Substitutions in a nanobody designed against a TIGR01244 family protein

The target is a TIGR01244 family protein from Hyphomicrobiales: MDIKQIDDCFSTTGQIRPEQVEALAAEGYRLIVCNRPDGEDAGQPAFAEIAEAASKAGISAVHIPMTGAPTGAQVDALRNAMAGVDGKILGYCRSGARSQKIHAALND

The starting nanobody (VHH), numbered sequentially along its chain: EVQLVESGGGLVQAGGSLRLFCAASGFTFDDLFAAWLRQAPGKRREWVALINRGGGTRYADSVKDRFTISRDNAKNTVSLQMNSLKPEDTAIYFCARQGVYFGRLWGQGTQVTVSS

Computed backbone of the complex, before any changes:
Amino acid sequence: MDIKQIDDCFSTTGQIRPEQVEALAAEGYRLIVCNRPDGEDAGQPAFAEIAEAASKAGISAVHIPMTGAPTGAQVDALRNAMAGVDGKILGYCRSGARSQKIHAALND
Amino acid sequence: EVQLVESGGGLVQAGGSLRLFCAASGFTFDDLFAAWLRQAPGKRREWVALINRGGGTRYADSVKDRFTISRDNAKNTVSLQMNSLKPEDTAIYFCARQGVYFGRLWGQGTQVTVSS
């Protein structure tokens, strides 16, 4: 898993799988942000599967699907999700690029 | 030591006003990103307001047009002017800093209680 650390609390990666979530929780991740719409690729885990694995691991997951540049509403949703978390945050999409873009918009 | 210290909280009647202050020590805001968060009893912490490097401001919908965030680089402080306060604004208010240098940094908070 190629995780790119963006700042001291936020990292990005490509598509994750439900079986990886417990290990992520053990490494200190407390929020998973999915920026990928369901159904982009065959065999892509649905967000619901990631959310269920997160719930079982005792951590939060939020779905903020993006197809282009982040909207103000999407950025506000990320701000609210992050505000409630004391721990590391992992954003993912297909490659991590959309997650990097929405993170960059937090500081606008 | 790096610290953020919030002040200015207290008890106020609904419709009233308060001004919160956040003082930084161990670093300077120096046009960095700063934010106010709040946590009501039994609820998760939520974002309230932010001021970015360029001085641009953003507000959560629940406080828009009632709260104003500002930064004073000479005093190394960020403040939150809160007008038309409602009982729903009752919370511990936290000053936070985000940016590439330190990431998120939170203070100990200041209590705001709005009575009906």

All structures and outcomes here are computed predictions, untested by experiment.

1. After F102L/G103S, the predicted affinity for the target is about the same. Binder F102 and G103, in CDR3, only graze target D8, and neither replacement keeps a steady contact. Nearby, binder Y101 now rests against target C9 and binder R104 gains a salt bridge to target D8, but these bring no net benefit. The starting design stays.

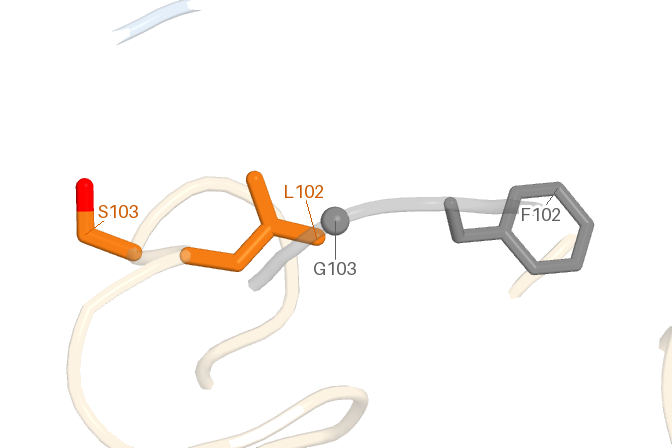
F102L/G103S with the old binder laid onto the new pose, old side chains in gray and new ones in orange; target residues, blue in the close-ups, are too distant to appear here. Only one of the repeated predictions is pictured each time, with dashes for its possible hydrogen bonds; only those that persist from model to model count as bonds in the text.

2. Grafting L50P onto the starting design is predicted to loosen its grip greatly. Binder L50, in CDR2, lies against R79 in a target helix, and with proline the nanobody can no longer be placed reliably. Proline restricts the backbone and has no amide hydrogen, so it may distort this part of the binding face. L50 stays.

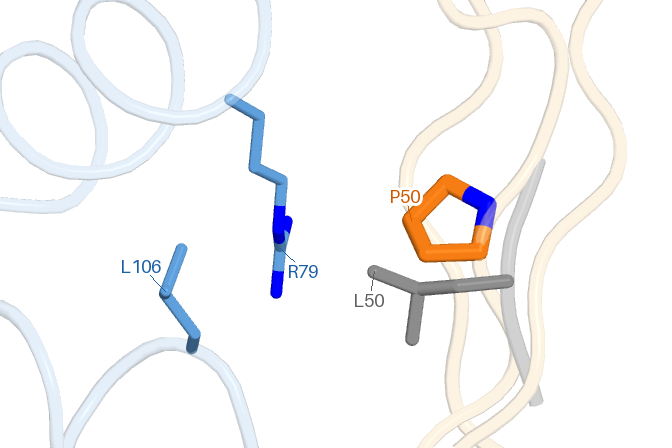
L50P, shown with target R79 and L106.

3. For R58Y, the model predicts severely impaired binding. Binder R58, in CDR2, touches the target's last residue, D108, and hydrogen bonds to its backbone, although it also sits near the like charge of target R79. Tyrosine would remove that repulsion, yet the variant's pose is uncertain, suggesting that arginine contributes more than it costs. The substitution is dropped.

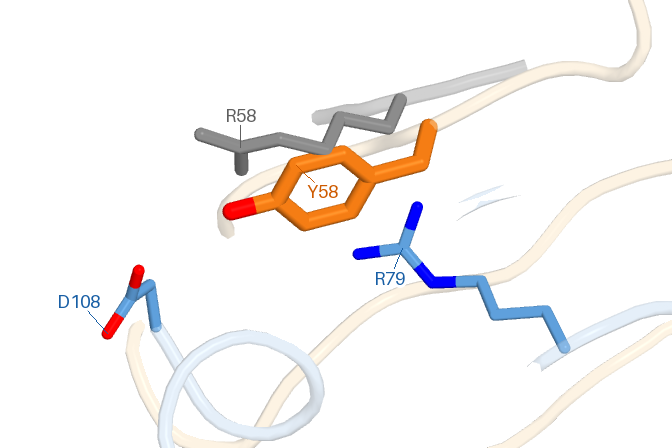
R58Y, shown with target R79 and D108.

4. After R58Q, the predicted affinity is far lower. Glutamine can still donate hydrogen bonds, but it is neutral and shorter than the arginine that reaches target D108. With no dependable pose, its contacts cannot be read. Polarity alone appears insufficient here, and binder R58 stays.

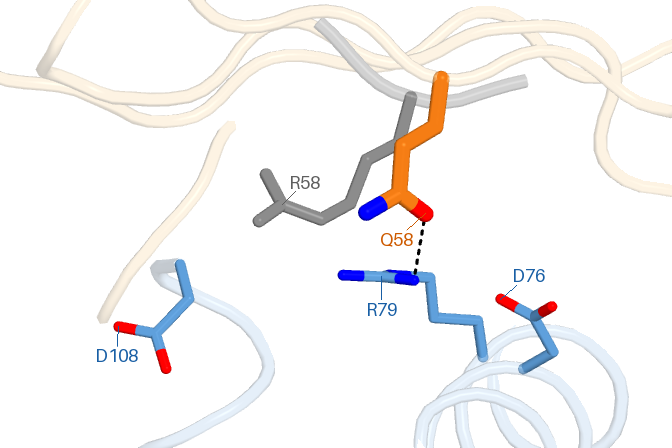
R58Q, shown with target D76, R79 and D108.

5. Putting R58S into the starting design sharply loosens its modelled grip. Serine is probably too short to reproduce the contact with target D108, and the placement is again unreliable. Aromatic, amide and small polar replacements all fare badly, which points to a need for arginine's reach, its positive charge or both. Arginine is kept.

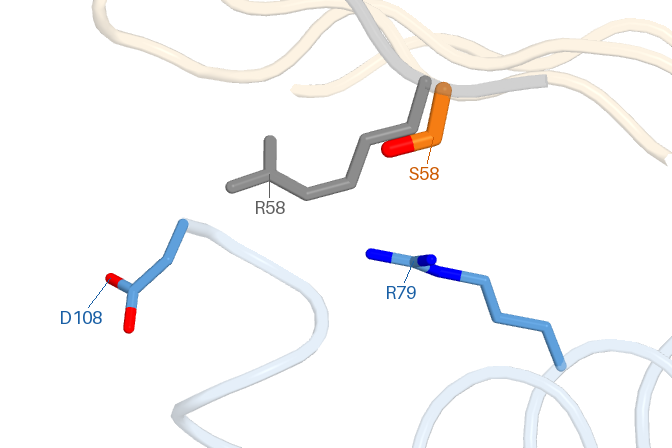
R58S, shown with target R79 and D108.

6. The model output for R104I is impaired binding. Binder R104, in CDR3, leans on target M82 and hydrogen bonds to the backbone of M82 and V85, where a helix gives way to a loop. Isoleucine might suit a methionine neighbor, but its side chain cannot make those bonds. The variant has no trustworthy pose and is set aside.

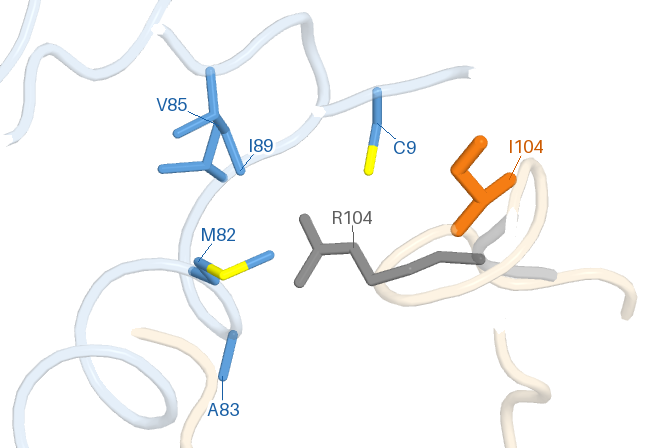
R104I laid onto the earlier design's pose, with target C9, M82, A83, V85 and I89.

7. After R104M, the computed affinity is lower. Methionine is unbranched and flexible, making it a closer mimic of arginine's stem, yet the binding geometry remains unresolved. The likely missing piece is the charged tip that donates hydrogen bonds to the backbone of target M82 and V85. Binder R104 is retained.

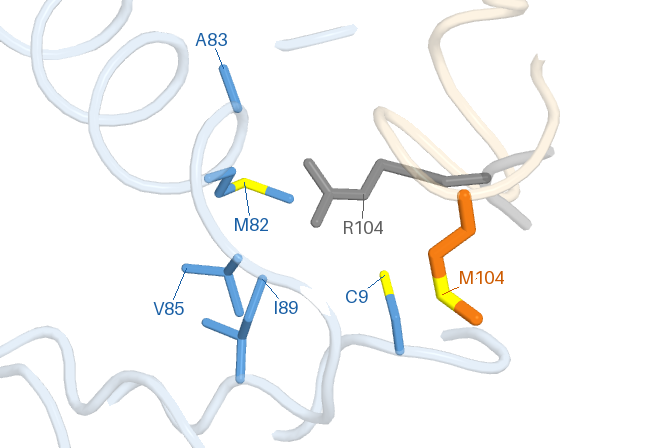
R104M, shown with target C9, M82, A83, V85 and I89.

8. Grafting R104F onto the starting design loosens its predicted grip. Phenylalanine offers a broad nonpolar face for target M82 but no donor for the neighboring backbone, and the complex cannot be modelled with confidence. Hydrophobic bulk apparently does not replace arginine's polar contacts, so the design is unchanged.

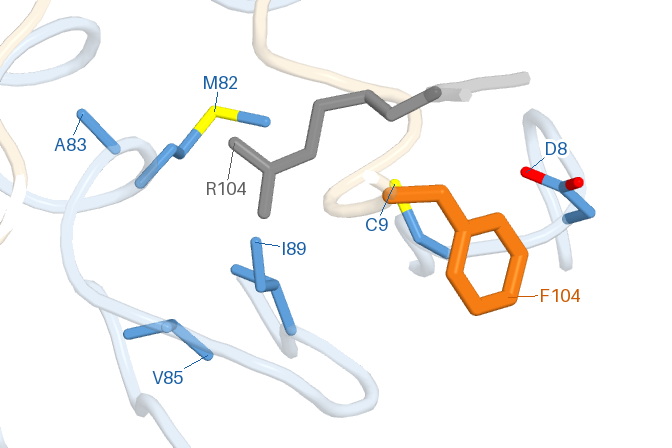
R104F laid onto the earlier design's pose, with target residues including C9, M82 and V85.

9. For F33Y/N52D, the model predicts impaired binding. Binder F33, in CDR1, rests on target N107, while binder N52, in CDR2, touches target D108 and hydrogen bonds to its backbone. The variant's placement is uncertain. Aspartate would remove a donor and bring negative charge near the target's acidic end, but the added hydroxyl of tyrosine could also matter, and this step cannot separate them. Neither is kept.

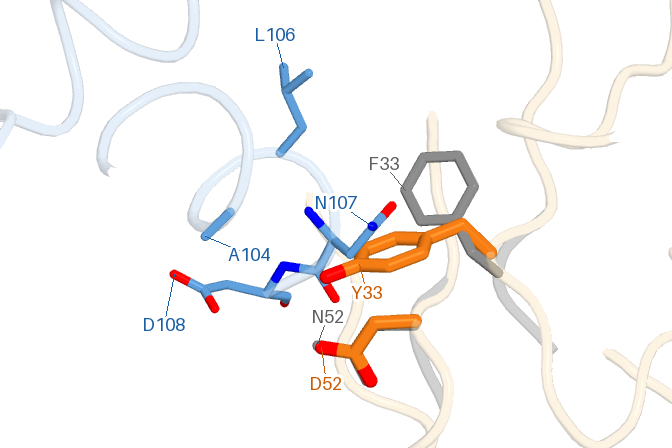
F33Y/N52D laid onto the earlier design's pose, with target A104, L106, N107 and D108.

10. After R58Y/G103P, the predicted affinity is far lower. The binder gives up the arginine that holds target D108 and a flexible CDR3 glycine that brushes target D8, and no reliable pose emerges. R58Y alone causes a large loss in step 3, so this says little about the proline. The pair is discarded.

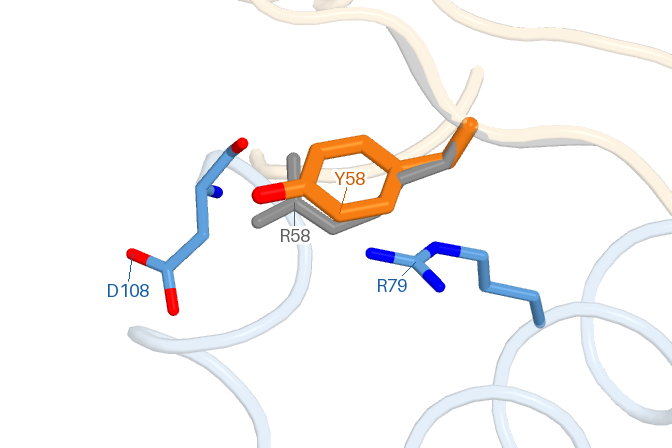
R58Y, with the variant laid onto the earlier design's pose beside target R79 and D108.

11. Adding R104Y to the starting design is expected to loosen its grip. Tyrosine has a hydroxyl to offer the backbone of target M82 and V85, but the pose is too uncertain to show such a bond. A rigid, neutral ring seems a poor stand-in for arginine's flexible, charged side chain, and binder R104 stays.

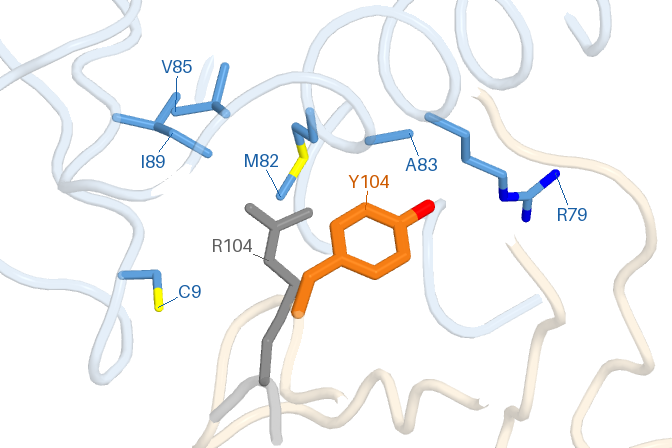
R104Y, shown with target residues including R79, M82 and V85.

12. The model output for L50N is greatly improved binding. Where leucine simply lies against target R79, asparagine keeps the contact and adds a hydrogen bond. Binder R58 also gains contact with target G72 and a hydrogen bond to its backbone. A compact, neutral, polar residue plausibly suits the charged R79 better and lets CDR2 settle against the helix. This becomes the best design so far.

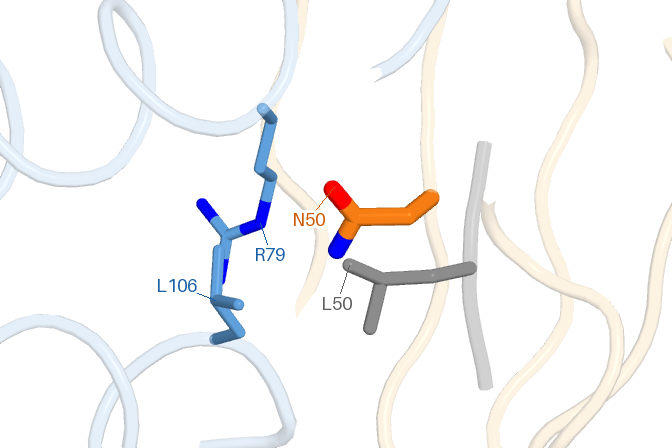
L50N, shown with target R79 and L106.

13. After N52T, the predicted affinity is lower than that of the L50N design. Threonine still touches target D108 but loses asparagine's hydrogen bond to its backbone. Its hydroxyl sits closer to the main chain than asparagine's amide does, so it may lack the reach or shape to fit here. Binder N52 is kept.

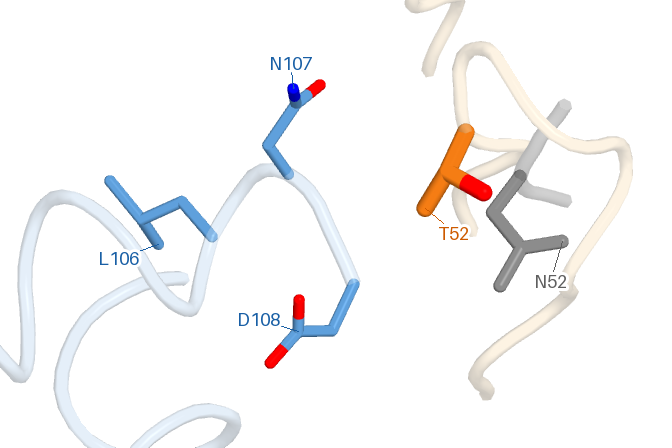
N52T, shown with target L106, N107 and D108.

14. Grafting F33V onto the best design so far improves its predicted grip. Valine contacts target N107, as phenylalanine does, while binder N50 loses its hydrogen bond to target R79. These contacts do not explain the gain, though a smaller side chain may accommodate the target's C-terminal end more easily. That particular hydrogen bond also appears dispensable. F33V is carried forward with L50N.

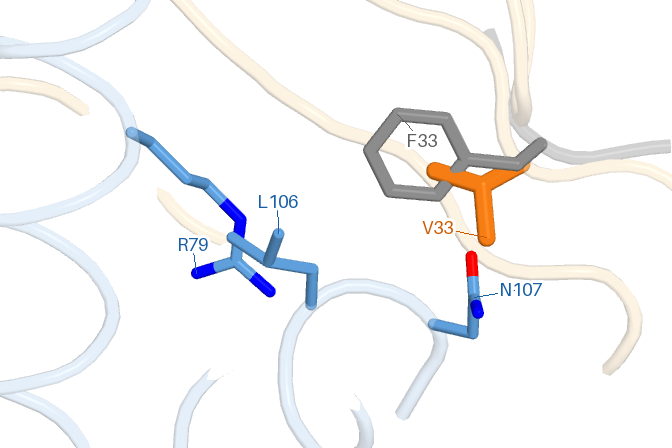
F33V, shown with target R79, L106 and N107.

15. For N50Y/R104K, the model predicts severely impaired binding. Tyrosine keeps the contact with target R79, reaches target N107 and hydrogen bonds to the backbone of L106 and N107. However, binder framework residue W47 loses contact with target N80, so the larger ring may be shifting the interface. Binder R104 has no persistent contact in the best design so far, and lysine makes none either. Neither substitution is tested alone, and both are dropped.

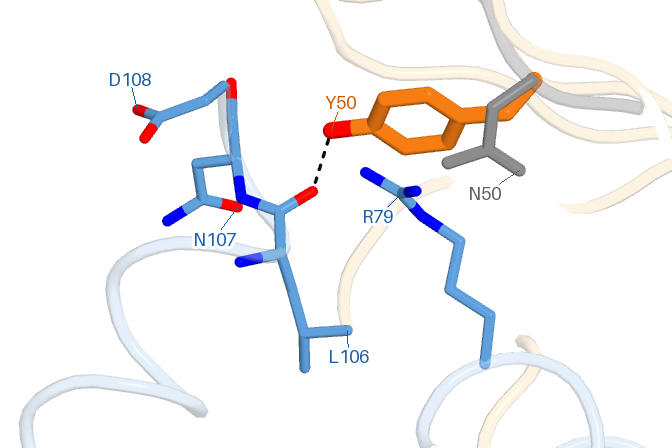
N50Y, shown with target R79, L106, N107 and D108.

16. After N50E, the computed affinity is far lower. Glutamate stays against target R79 and forms a salt bridge with it, but binder W47 comes away from target N80, and binder R58 no longer rests on target G72. The new charge pair seems to come at the expense of the fit along the helix. Binder N50 stays.

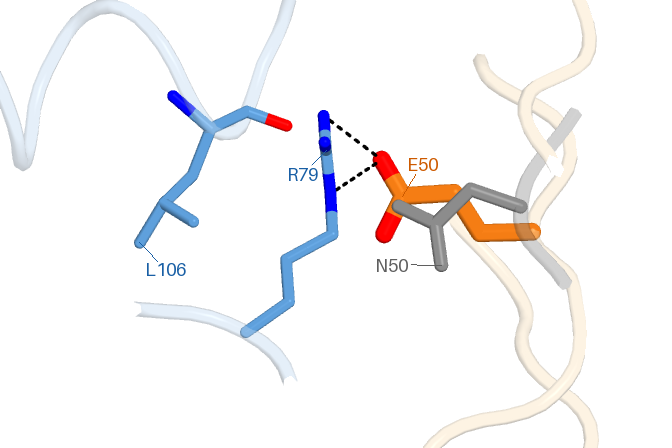
N50E, shown with target R79 and L106.

17. Putting Y59R into the best design so far leaves its modelled grip essentially unchanged. Binder Y59, in CDR2, only skims target D76. Arginine could in principle pair with that aspartate, but it makes no lasting contact, which suggests that the position is peripheral. The substitution is not carried forward.

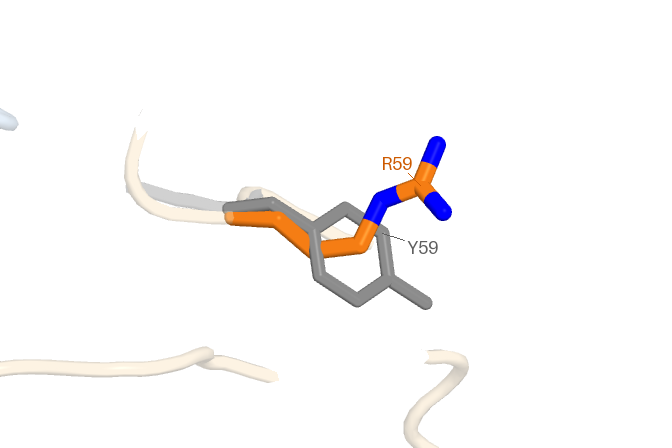
Y59R, with no target residue near enough to be drawn.

18. The model output for Y101R/F102E is improved binding. In CDR3, binder Y101 grazes target R79 and binder F102 sits against target M82 and L106, whereas both replacements only brush target D8. The new contacts arise elsewhere: binder framework residue L37 meets target A83, and binder R104 again leans on target M82 and hydrogen bonds to its backbone. The loop may rearrange to give R104 access to M82, although neither substitution can be credited alone. Both are kept.

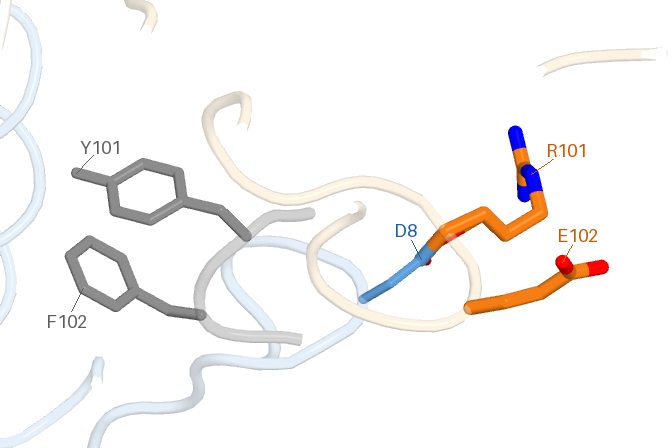
Y101R/F102E with the old binder laid onto the new pose, beside target D8.

The best design overall carries F33V/L50N/Y101R/F102E. It has a confidently modelled interface and is predicted to bind far better than the start.

Its sequence is: EVQLVESGGGLVQAGGSLRLFCAASGFTFDDLVAAWLRQAPGKRREWVANINRGGGTRYADSVKDRFTISRDNAKNTVSLQMNSLKPEDTAIYFCARQGVREGRLWGQGTQVTVSS

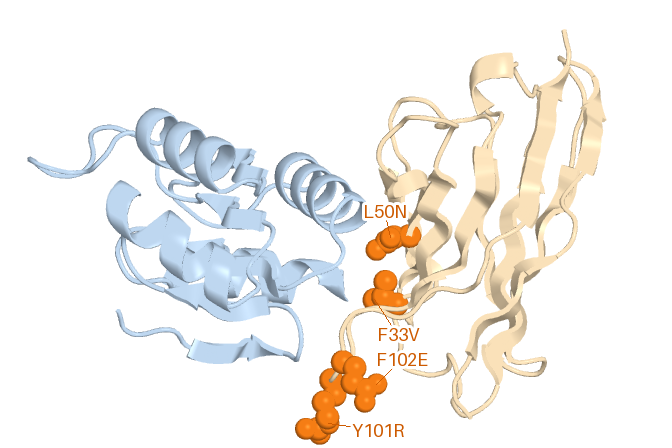
The whole final complex, with the target in pale blue, the binder in pale orange and the side chains that differ from the start as orange spheres.

So what does this target want? The predictions favor a binder that follows the target's helical stretch from G72 to G84, holds the loop after it and also touches the C-terminal end. The framework supplies much of this in the final model. Binder W47 lies across target D76, R79 and N80, binder L37 meets target A83, and binder W106 rests on target D86. Binder R45 hydrogen bonds to the target backbone at A83 and G84 and forms a salt bridge with D86. These framework positions are never varied, so their importance is inferred from contacts alone.

In the binder's CDRs, the predictions favor arginine at 58 and 104. R58 ends up bonded to the backbone of target G72 and paired with target D76, while R104 contacts target C9 and M82 and bonds to the backbone of M82 and V85. Compact, neutral asparagine is preferred at 50, facing target R79, and at 52, facing target D108. At 33, the smaller valine does better than phenylalanine against target N107. The charged R101/E102 pair is favored over the original aromatics, probably through an indirect effect.

The changes to avoid in the binder, according to the predictions, are neutral replacements for R58, hydrophobic or aromatic replacements for R104, proline or glutamate at 50, and threonine at 52. Tyrosine at 50 and aspartate at 52 are suspect, though each is seen only alongside another substitution. An extra hydrogen bond or salt bridge is no guarantee of better predicted binding, especially when the binder loses contact elsewhere along the target helix.